# Refining a minibinder against a terminase

The target, a terminase from Alphaproteobacteria (possibly just one domain of it): MNILEACQHPKIFAPWFRKPETYRAWHAFLGAMFGLPMTDEQLELYQHHTGRKEAPTEAQREAWMVIGRRGGKSFHMALIAVYLACFFDYRRYLAPGERATVLVIATDRRQARVILRYVRAMLDNIDVLKAMVQRDTADSYDLDNSTTIEVGTASFRSTRGYTYAAVLCDELAFWRTDDAAEPDYAILDAIRPGMASIPTSMLLCASSPHARRGALWDSFKRYWGKDDAPLVWKATTRK

The starting design, a 77-residue minibinder: MEEVFKGLLEVAKENGDDELYEEIKEVFPMVIPFSGSSKMKNKKVRSLLEMLDIAKDMDNPKVIKKLAKKLKKELKQ

Modelled complex:
Amino acid sequence: MNILEACQHPKIFAPWFRKPETYRAWHAFLGAMFGLPMTDEQLELYQHHTGRKEAPTEAQREAWMVIGRRGGKSFHMALIAVYLACFFDYRRYLAPGERATVLVIATDRRQARVILRYVRAMLDNIDVLKAMVQRDTADSYDLDNSTTIEVGTASFRSTRGYTYAAVLCDELAFWRTDDAAEPDYAILDAIRPGMASIPTSMLLCASSPHARRGALWDSFKRYWGKDDAPLVWKATTRK
Amino acid sequence: MEEVFKGLLEVAKENGDDELYEEIKEVFPMVIPFSGSSKMKNKKVRSLLEMLDIAKDMDNPKVIKKLAKKLKKELKQ
Repeated sequence: MNILEACQHPKIFAPWFRKPETYRAWHAFLGAMFGLPMTDEQLELYQHHTGRKEAPTEAQREAWMVIGRRGGKSFHMALIAVYLACFFDYRRYLAPGERATVLVIATDRRQARVILRYVRAMLDNIDVLKAMVQRDTADSYDLDNSTTIEVGTASFRSTRGYTYAAVLCDELAFWRTDDAAEPDYAILDAIRPGMASIPTSMLLCASSPHARRGALWDSFKRYWGKDDAPLVWKATTRK
Repeated sequence: MEEVFKGLLEVAKENGDDELYEEIKEVFPMVIPFSGSSKMKNKKVRSLLEMLDIAKDMDNPKVIKKLAKKLKKELKQ
């Protein structure tokens, strides 16, 4: 079952989507990120938001979103994290006793709690997913498929020693640490080694714009409108 | 329905889970009397069958085993 089928399924994510105008662009983005067949409407949205002509036919390993704070980003980050943790089997890439981690990195504890609240709502209200939960903590869910969903803050501590099936970076243009001039790059560099053992691992970085510097800005400049580059998606203010 | 249980048996085979395979083989004949009925015995049985259909697509033998045991228990009531 692909992510768009899951979003349309009445027993999975369909109940979370009420008004087409609030999620139509997000579903077009998901279609592109996972290399899924697109409707004519979705292809038009893809071309508008990427400056690219042809939609991907394969799942992307890295995507960058420039999107405003009211764009439903926290909800969709939680949905993507739940989907990637629950609908894929990472066990063949793991050593005995090892777990795959789907990590969401928030700017601070307040934002992390927002994302966790969405994750909890999905796991509590989707019966088949609820059956997968073995343990939960303040910031994580252990599933019965050797996969953990963790939501943390932008910190070197939260990135050490894990095997990542996915890393979802929220508001990375606003990340700060006391010890680093470029905290976004420092954290990204710390997580990339942990992504190497799962060839399907995904990096999604989404932020509202902040300054003309850092990983979001550099990725936008480097990859915008280039079909063979990591996906870059821009939600304009015209929304 | 037969396609769902066939898929569940394949998940058990590919994971080498003989216990799950036998559990599915035991439960499937218990469901057949309700197949094609416009009214299932109860809402809980229908919910468990829907969850098994989803769990088949997730390739998760542990969830399938848990749900199959619950379904078997409901059908014996």

The site on the target combines nonpolar helical residues (Cys86, Phe87, Val128, Leu129, Ala131, Met132) with charged ones (Arg91, Asp127). Loops contribute Met1, His9, Lys11, Ile12, Asp89, Asp144 and Asn145. The binder meets this surface mainly with helix 3, helix 4 and the loop between them, while its Asn15, in helix 1, hydrogen-bonds to the target's Arg91.

All structures here are models, and every gain, loss or tie in binding comes from computation, not measurement. Each candidate makes one replacement in the running best, which at first is the starting design.

## 1. V63H

The binder's Val63, in helix 4, rests against the target's Ala131 and Met132. What happens with histidine there?

The candidate is predicted to bind far worse. His63 keeps those contacts and adds hydrogen bonds to the target's Asp144 and Val128 backbone, while the binder's Asn15 loses its bond to Arg91. The new bonds probably cannot repay the cost of fitting a larger, polar ring into a nonpolar spot.

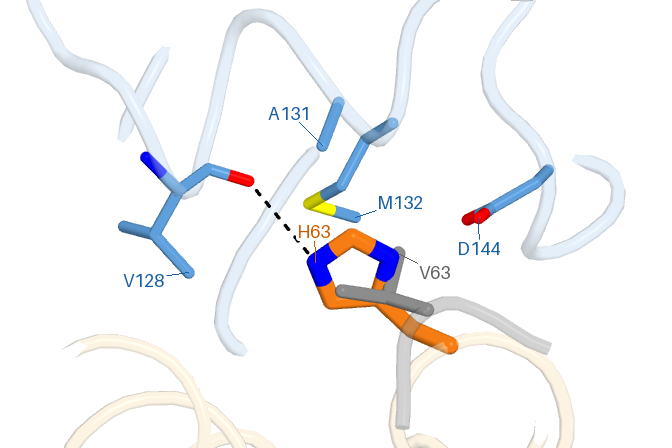
V63H near the target's Val128, Ala131, Met132 and Asp144, with the old side chain in gray, the new one in orange and target residues in blue. Each close-up shows one of several predicted models, with close polar atoms joined by dashes; the text counts only contacts that most of the models share.

## 2. V63K

How does lysine fare in place of the same valine, beside the target's Ala131 and Met132?

This replacement is expected to reduce affinity sharply. The model cannot place Lys63 reliably, so its contacts offer no explanation, though a long, charged side chain is plausibly a poor match for this patch.

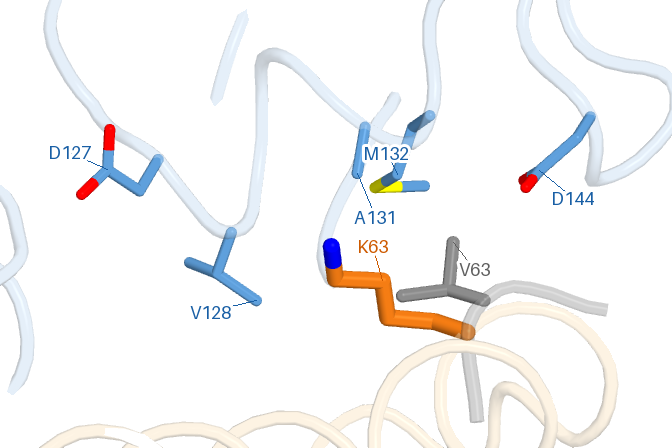
V63K with the target's Asp127, Val128, Ala131, Met132 and Asp144.

## 3. N60I

Asn60, in the binder's loop between helices 3 and 4, hydrogen-bonds to the target's Asp144. What does isoleucine do here?

It is computed to be highly unfavorable. Ile60 cannot form that bond and only grazes the target's Cys86 and Met132. Elsewhere, the binder's Ile54 gains contact with Lys11, but Asn15 loses Arg91, Met58 leaves Met132, and Lys62 nears the like-charged Arg91 as Asp59 moves off Asp89. The asparagine may help hold the loop in position.

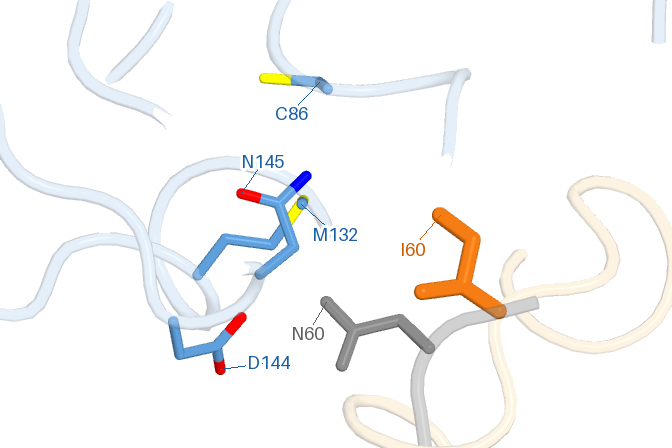
N60I with the target's Cys86, Met132, Asp144 and Asn145.

## 4. M51L

In helix 3, the binder's Met51 lies against the target's Asp127 and Val128. How does leucine compare?

The replacement is predicted to destabilize the complex greatly. Leu51 touches the same residues, so the contacts do not explain the drop. Perhaps methionine's flexible, unbranched chain fits in a way that leucine's cannot.

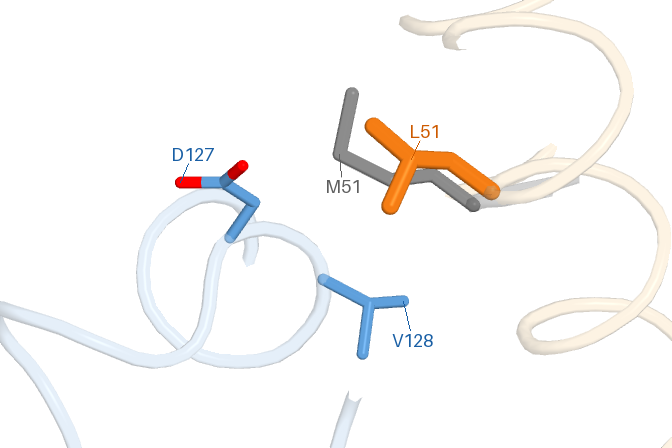
M51L beside the target's Asp127 and Val128.

## 5. D57Y

The binder's Asp57, late in helix 3, only brushes the target's Met1. What follows when it becomes tyrosine?

This candidate is predicted to bind better, and it becomes the running best. Tyr57 settles against Met1, and the binder's Asp59 comes into contact with the target's Asp89. An aromatic ring likely offers methionine a broad nonpolar face that a short carboxylate lacks.

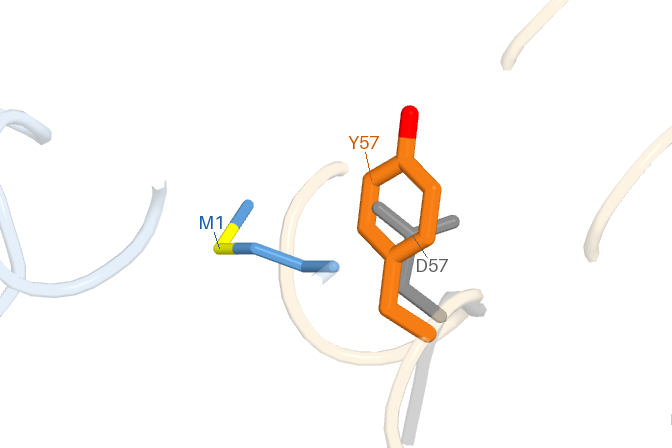
D57Y beside the target's Met1.

## 6. V63A

With Tyr57 carried forward, what comes of changing the binder's Val63, which touches the target's Ala131 and Met132, to alanine?

A large loss of affinity is expected. Ala63 has no lasting contact with the target, although the binder's Met58 now reaches Leu129. A lone methyl group seems too small to fill the space.

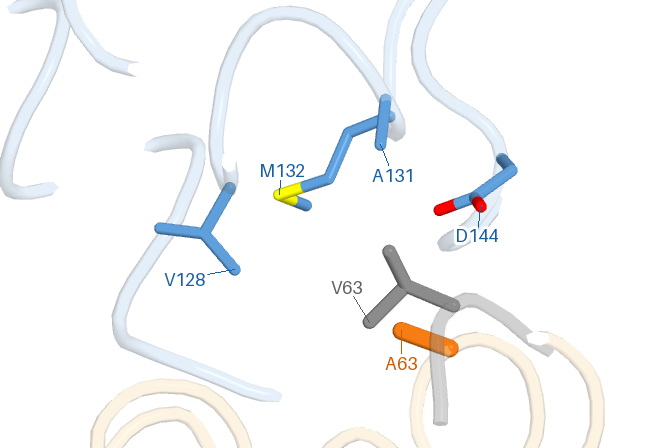
V63A with the target's Val128, Ala131, Met132 and Asp144.

## 7. Y57I

The binder's Tyr57 leans on the target's Met1. How does isoleucine behave in its place?

It is computed to be strongly unfavorable. Ile57 still meets Met1, and the binder's Lys62 gains a hydrogen bond to the Asp144 backbone. However, its Asn15, Ile54 and Asp59 lose their contacts with the target's Arg91, Phe87 and Asp89, respectively. The ring may help seat the binder as a whole.

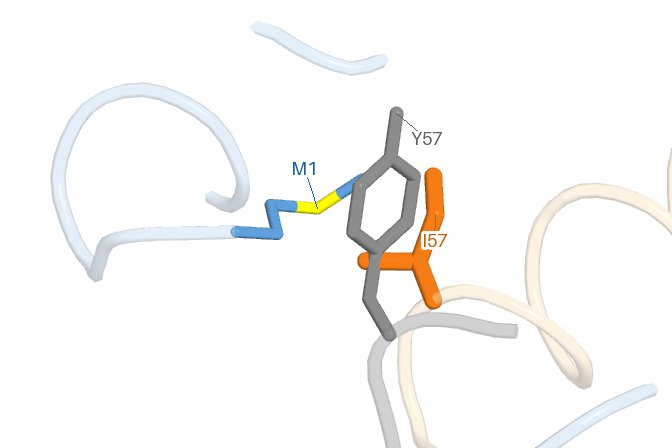
Y57I beside the target's Met1.

## 8. Y57K

What if lysine replaces the binder's Tyr57 against the target's Met1?

The prediction is for much worse binding. Lys57 also touches Met1, and the same contacts are gained and lost elsewhere as with isoleucine. Since such different side chains behave alike, the missing ring is a likelier cause than the added charge.

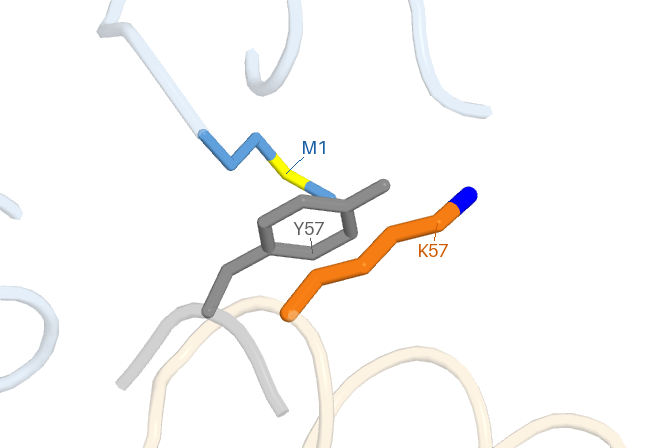
Y57K beside the target's Met1.

## 9. M58L

At the end of helix 3, the binder's Met58 nestles among the target's Cys86, Phe87, Val128 and Met132. What is the effect of leucine?

The replacement is predicted to destabilize the complex. Leu58 keeps Phe87 and picks up Leu129 but gives up the rest. The binder's Ile54 also loses Phe87, and its Asp59 loses both the contact with Asp89 and the backbone hydrogen bond to Arg91. Methionine's reach and flexibility probably suit this hollow better.

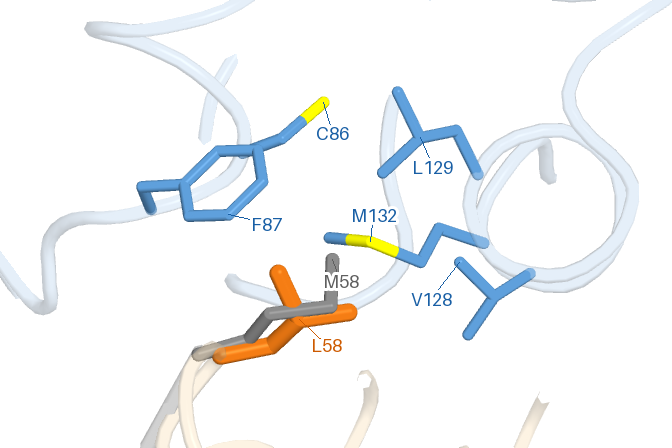
M58L among the target's Cys86, Phe87, Val128, Leu129 and Met132.

## 10. Y57F

How does the design respond if the binder's Tyr57, lying against the target's Met1, becomes phenylalanine?

Predicted binding is essentially unchanged, and the running best keeps tyrosine. Phe57 maintains the contact with Met1, which suggests that the ring matters and the hydroxyl contributes little.

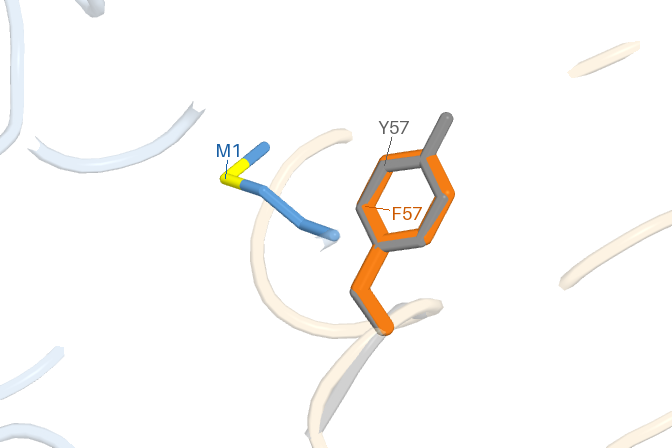
Y57F beside the target's Met1.

## 11. D59N

The binder's loop residue Asp59 touches the target's like-charged Asp89 and makes a backbone hydrogen bond to Arg91. What does asparagine change?

It is expected to enhance affinity, making this candidate the running best. Asn59 retains the backbone bond to Arg91 and now hydrogen-bonds to Asp89. The amide is nearly the same shape as the carboxylate, so it likely turns repulsion into attraction without disturbing the loop.

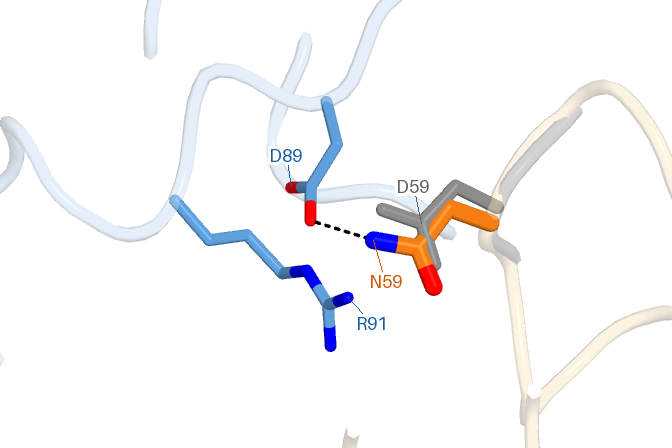
D59N with the target's Asp89 and Arg91.

## 12. M51H

The running best now carries Tyr57 and Asn59. How does histidine fare in place of its Met51, which contacts the target's Asp127 and Val128?

The computed effect is very unfavorable. His51 stays against Asp127 but loses Val128, while the binder's Met58 gains Leu129. Together with the leucine result, this suggests a need for a chain that is both nonpolar and pliable.

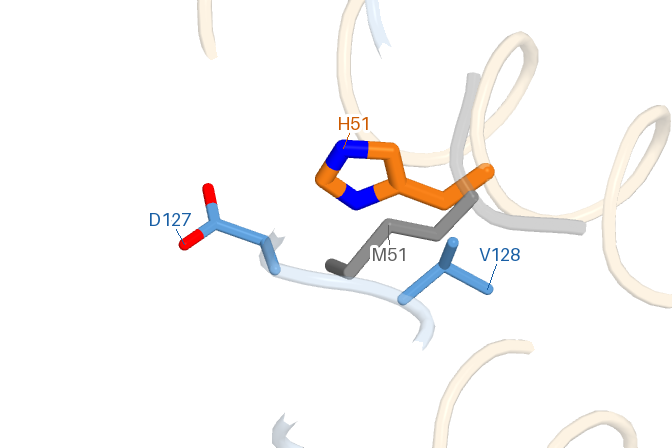
M51H beside the target's Asp127 and Val128.

## 13. L67K

Leu67, in the binder's helix 4, has only glancing contact with the target's Val128 and Ala131. What happens when it becomes lysine?

The complex is predicted to be far less stable. Lys67 just skims Ala131, and the binder's Met58 picks up Cys86. These small shifts do not account for the result. Leucine may support the binder's own helical packing, or a charge may be costly so near the nonpolar patch.

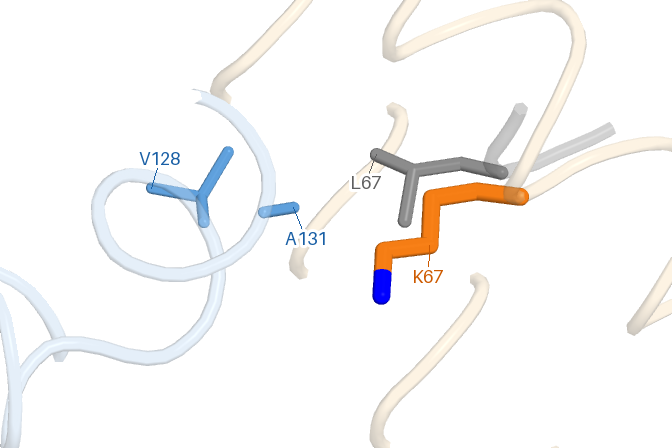
L67K near the target's Val128 and Ala131.

## 14. S47K

The binder's Ser47, in helix 3, hardly reaches the target's Asp127. What does lysine do at this position?

Affinity is expected to stay about the same, and the replacement is not kept. Lys47 does lie against Asp127 and form a salt bridge with it. At the edge of an interface, competition from water and the cost of ordering a flexible chain may cancel such a gain.

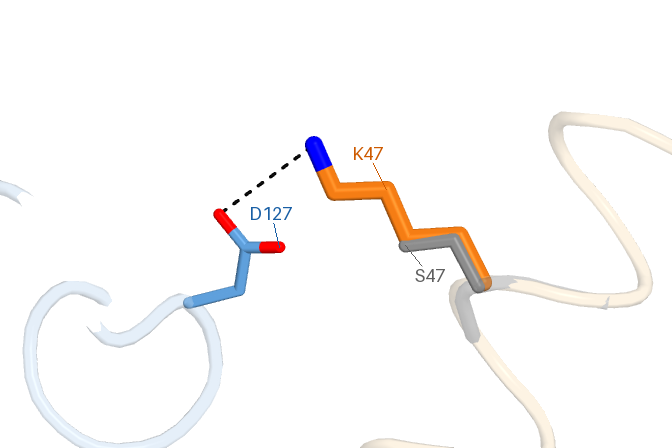
S47K beside the target's Asp127.

## 15. K70R

Lys70, in the binder's helix 4, makes no persistent contact with the target. How does arginine compare?

The change is computed to be roughly neutral, so lysine stays. Arg70 keeps the positive charge and only brushes the target's Ala131, probably too lightly to matter.

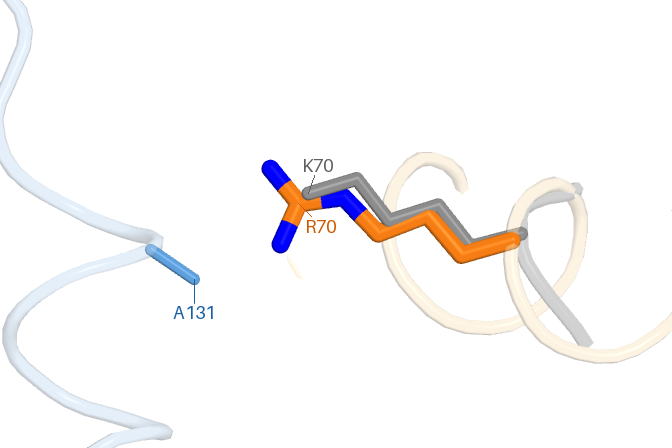
K70R near the target's Ala131.

## 16. Y57L

What results from putting leucine in place of the binder's Tyr57, against the target's Met1?

This candidate is predicted to bind much worse. Leu57 scarcely reaches Met1. The binder's Met58 gains Cys86 and Leu129, but its Ile54 loses Phe87 and its Asn59 loses the backbone bond to Arg91. As with isoleucine, nonpolar character alone appears unable to stand in for a ring.

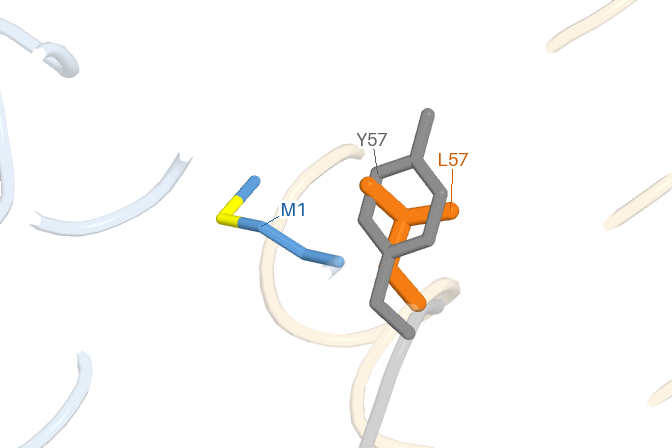
Y57L beside the target's Met1.

## 17. V63Y

How does tyrosine do in place of the binder's Val63, next to the target's Ala131 and Met132?

It is expected to reduce affinity severely. Tyr63 keeps those contacts, presses against the target's Val128 and hydrogen-bonds to its backbone, but the binder's Lys62 comes away from Asp144. With alanine, histidine and lysine also disfavored, the space seems to call for a nonpolar side chain of about valine's size.

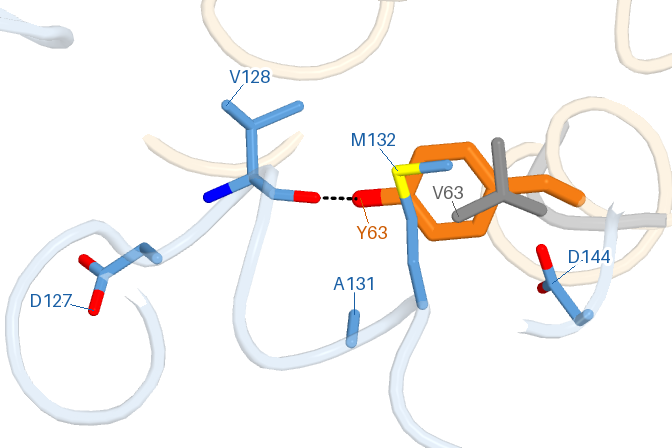
V63Y with the target's Asp127, Val128, Ala131, Met132 and Asp144.

## 18. E50D

The binder's Glu50, in helix 3, lies along the target's Lys11 and forms a salt bridge with it. What does aspartate do instead?

Binding is predicted to be much the same, and the running best keeps glutamate. The shorter Asp50 loses the salt bridge and only grazes Lys11, which suggests that the bridge adds little as long as a negative charge remains nearby.

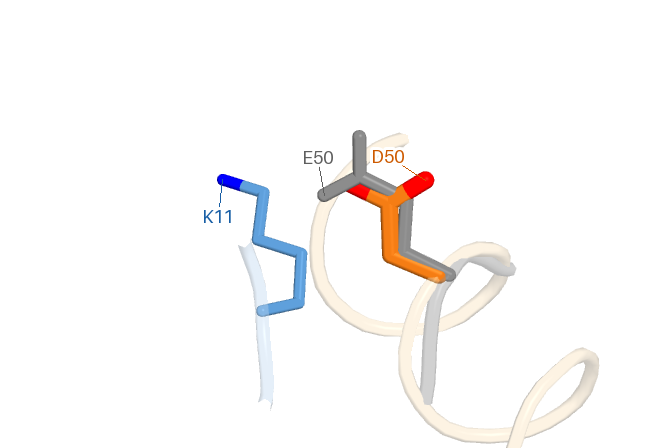
E50D beside the target's Lys11.

## The final design

The best design overall carries D57Y and D59N: MEEVFKGLLEVAKENGDDELYEEIKEVFPMVIPFSGSSKMKNKKVRSLLEMLDIAKYMNNPKVIKKLAKKLKKELKQ

It is predicted to bind far better than the starting design, and its interface is modelled with confidence.

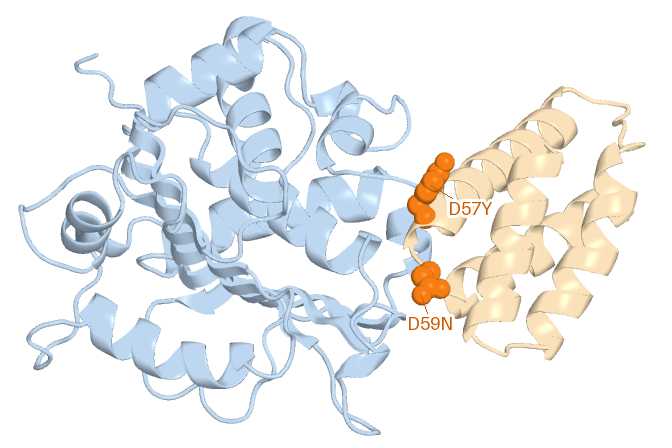
The whole final complex, with the target in pale blue, the binder in pale orange and the side chains that differ from the start as orange spheres.

## What this target wants from a binder

The predictions favor a closely fitted nonpolar center. That means methionine at binder position 51, against the target's Asp127 and Val128, and at 58, against Phe87, Val128 and Met132. It also means valine at 63, against Ala131 and Met132, and leucine over lysine at 67. The binder's Ile54 sits in this center too, touching His9, Ile12, Phe87 and Val128, but is never varied. At 57, an aromatic ring is favored against the target's Met1, with tyrosine and phenylalanine about equal.

In the binder's loop, the predictions favor neutral hydrogen-bond donors facing the target's acids: Asn59 for Asp89, and Asn60 for Asp144. The replacements tried at the peripheral positions 47, 50 and 70 make little computed difference, even when a salt bridge is made or broken.

The changes to avoid, on these predictions, are a negative charge at 59, a nonaromatic residue at 57, isoleucine at 60, leucine for either interface methionine, and histidine at 51. At 63, smaller, bulkier and charged side chains are all disfavored, even those that bring new hydrogen bonds.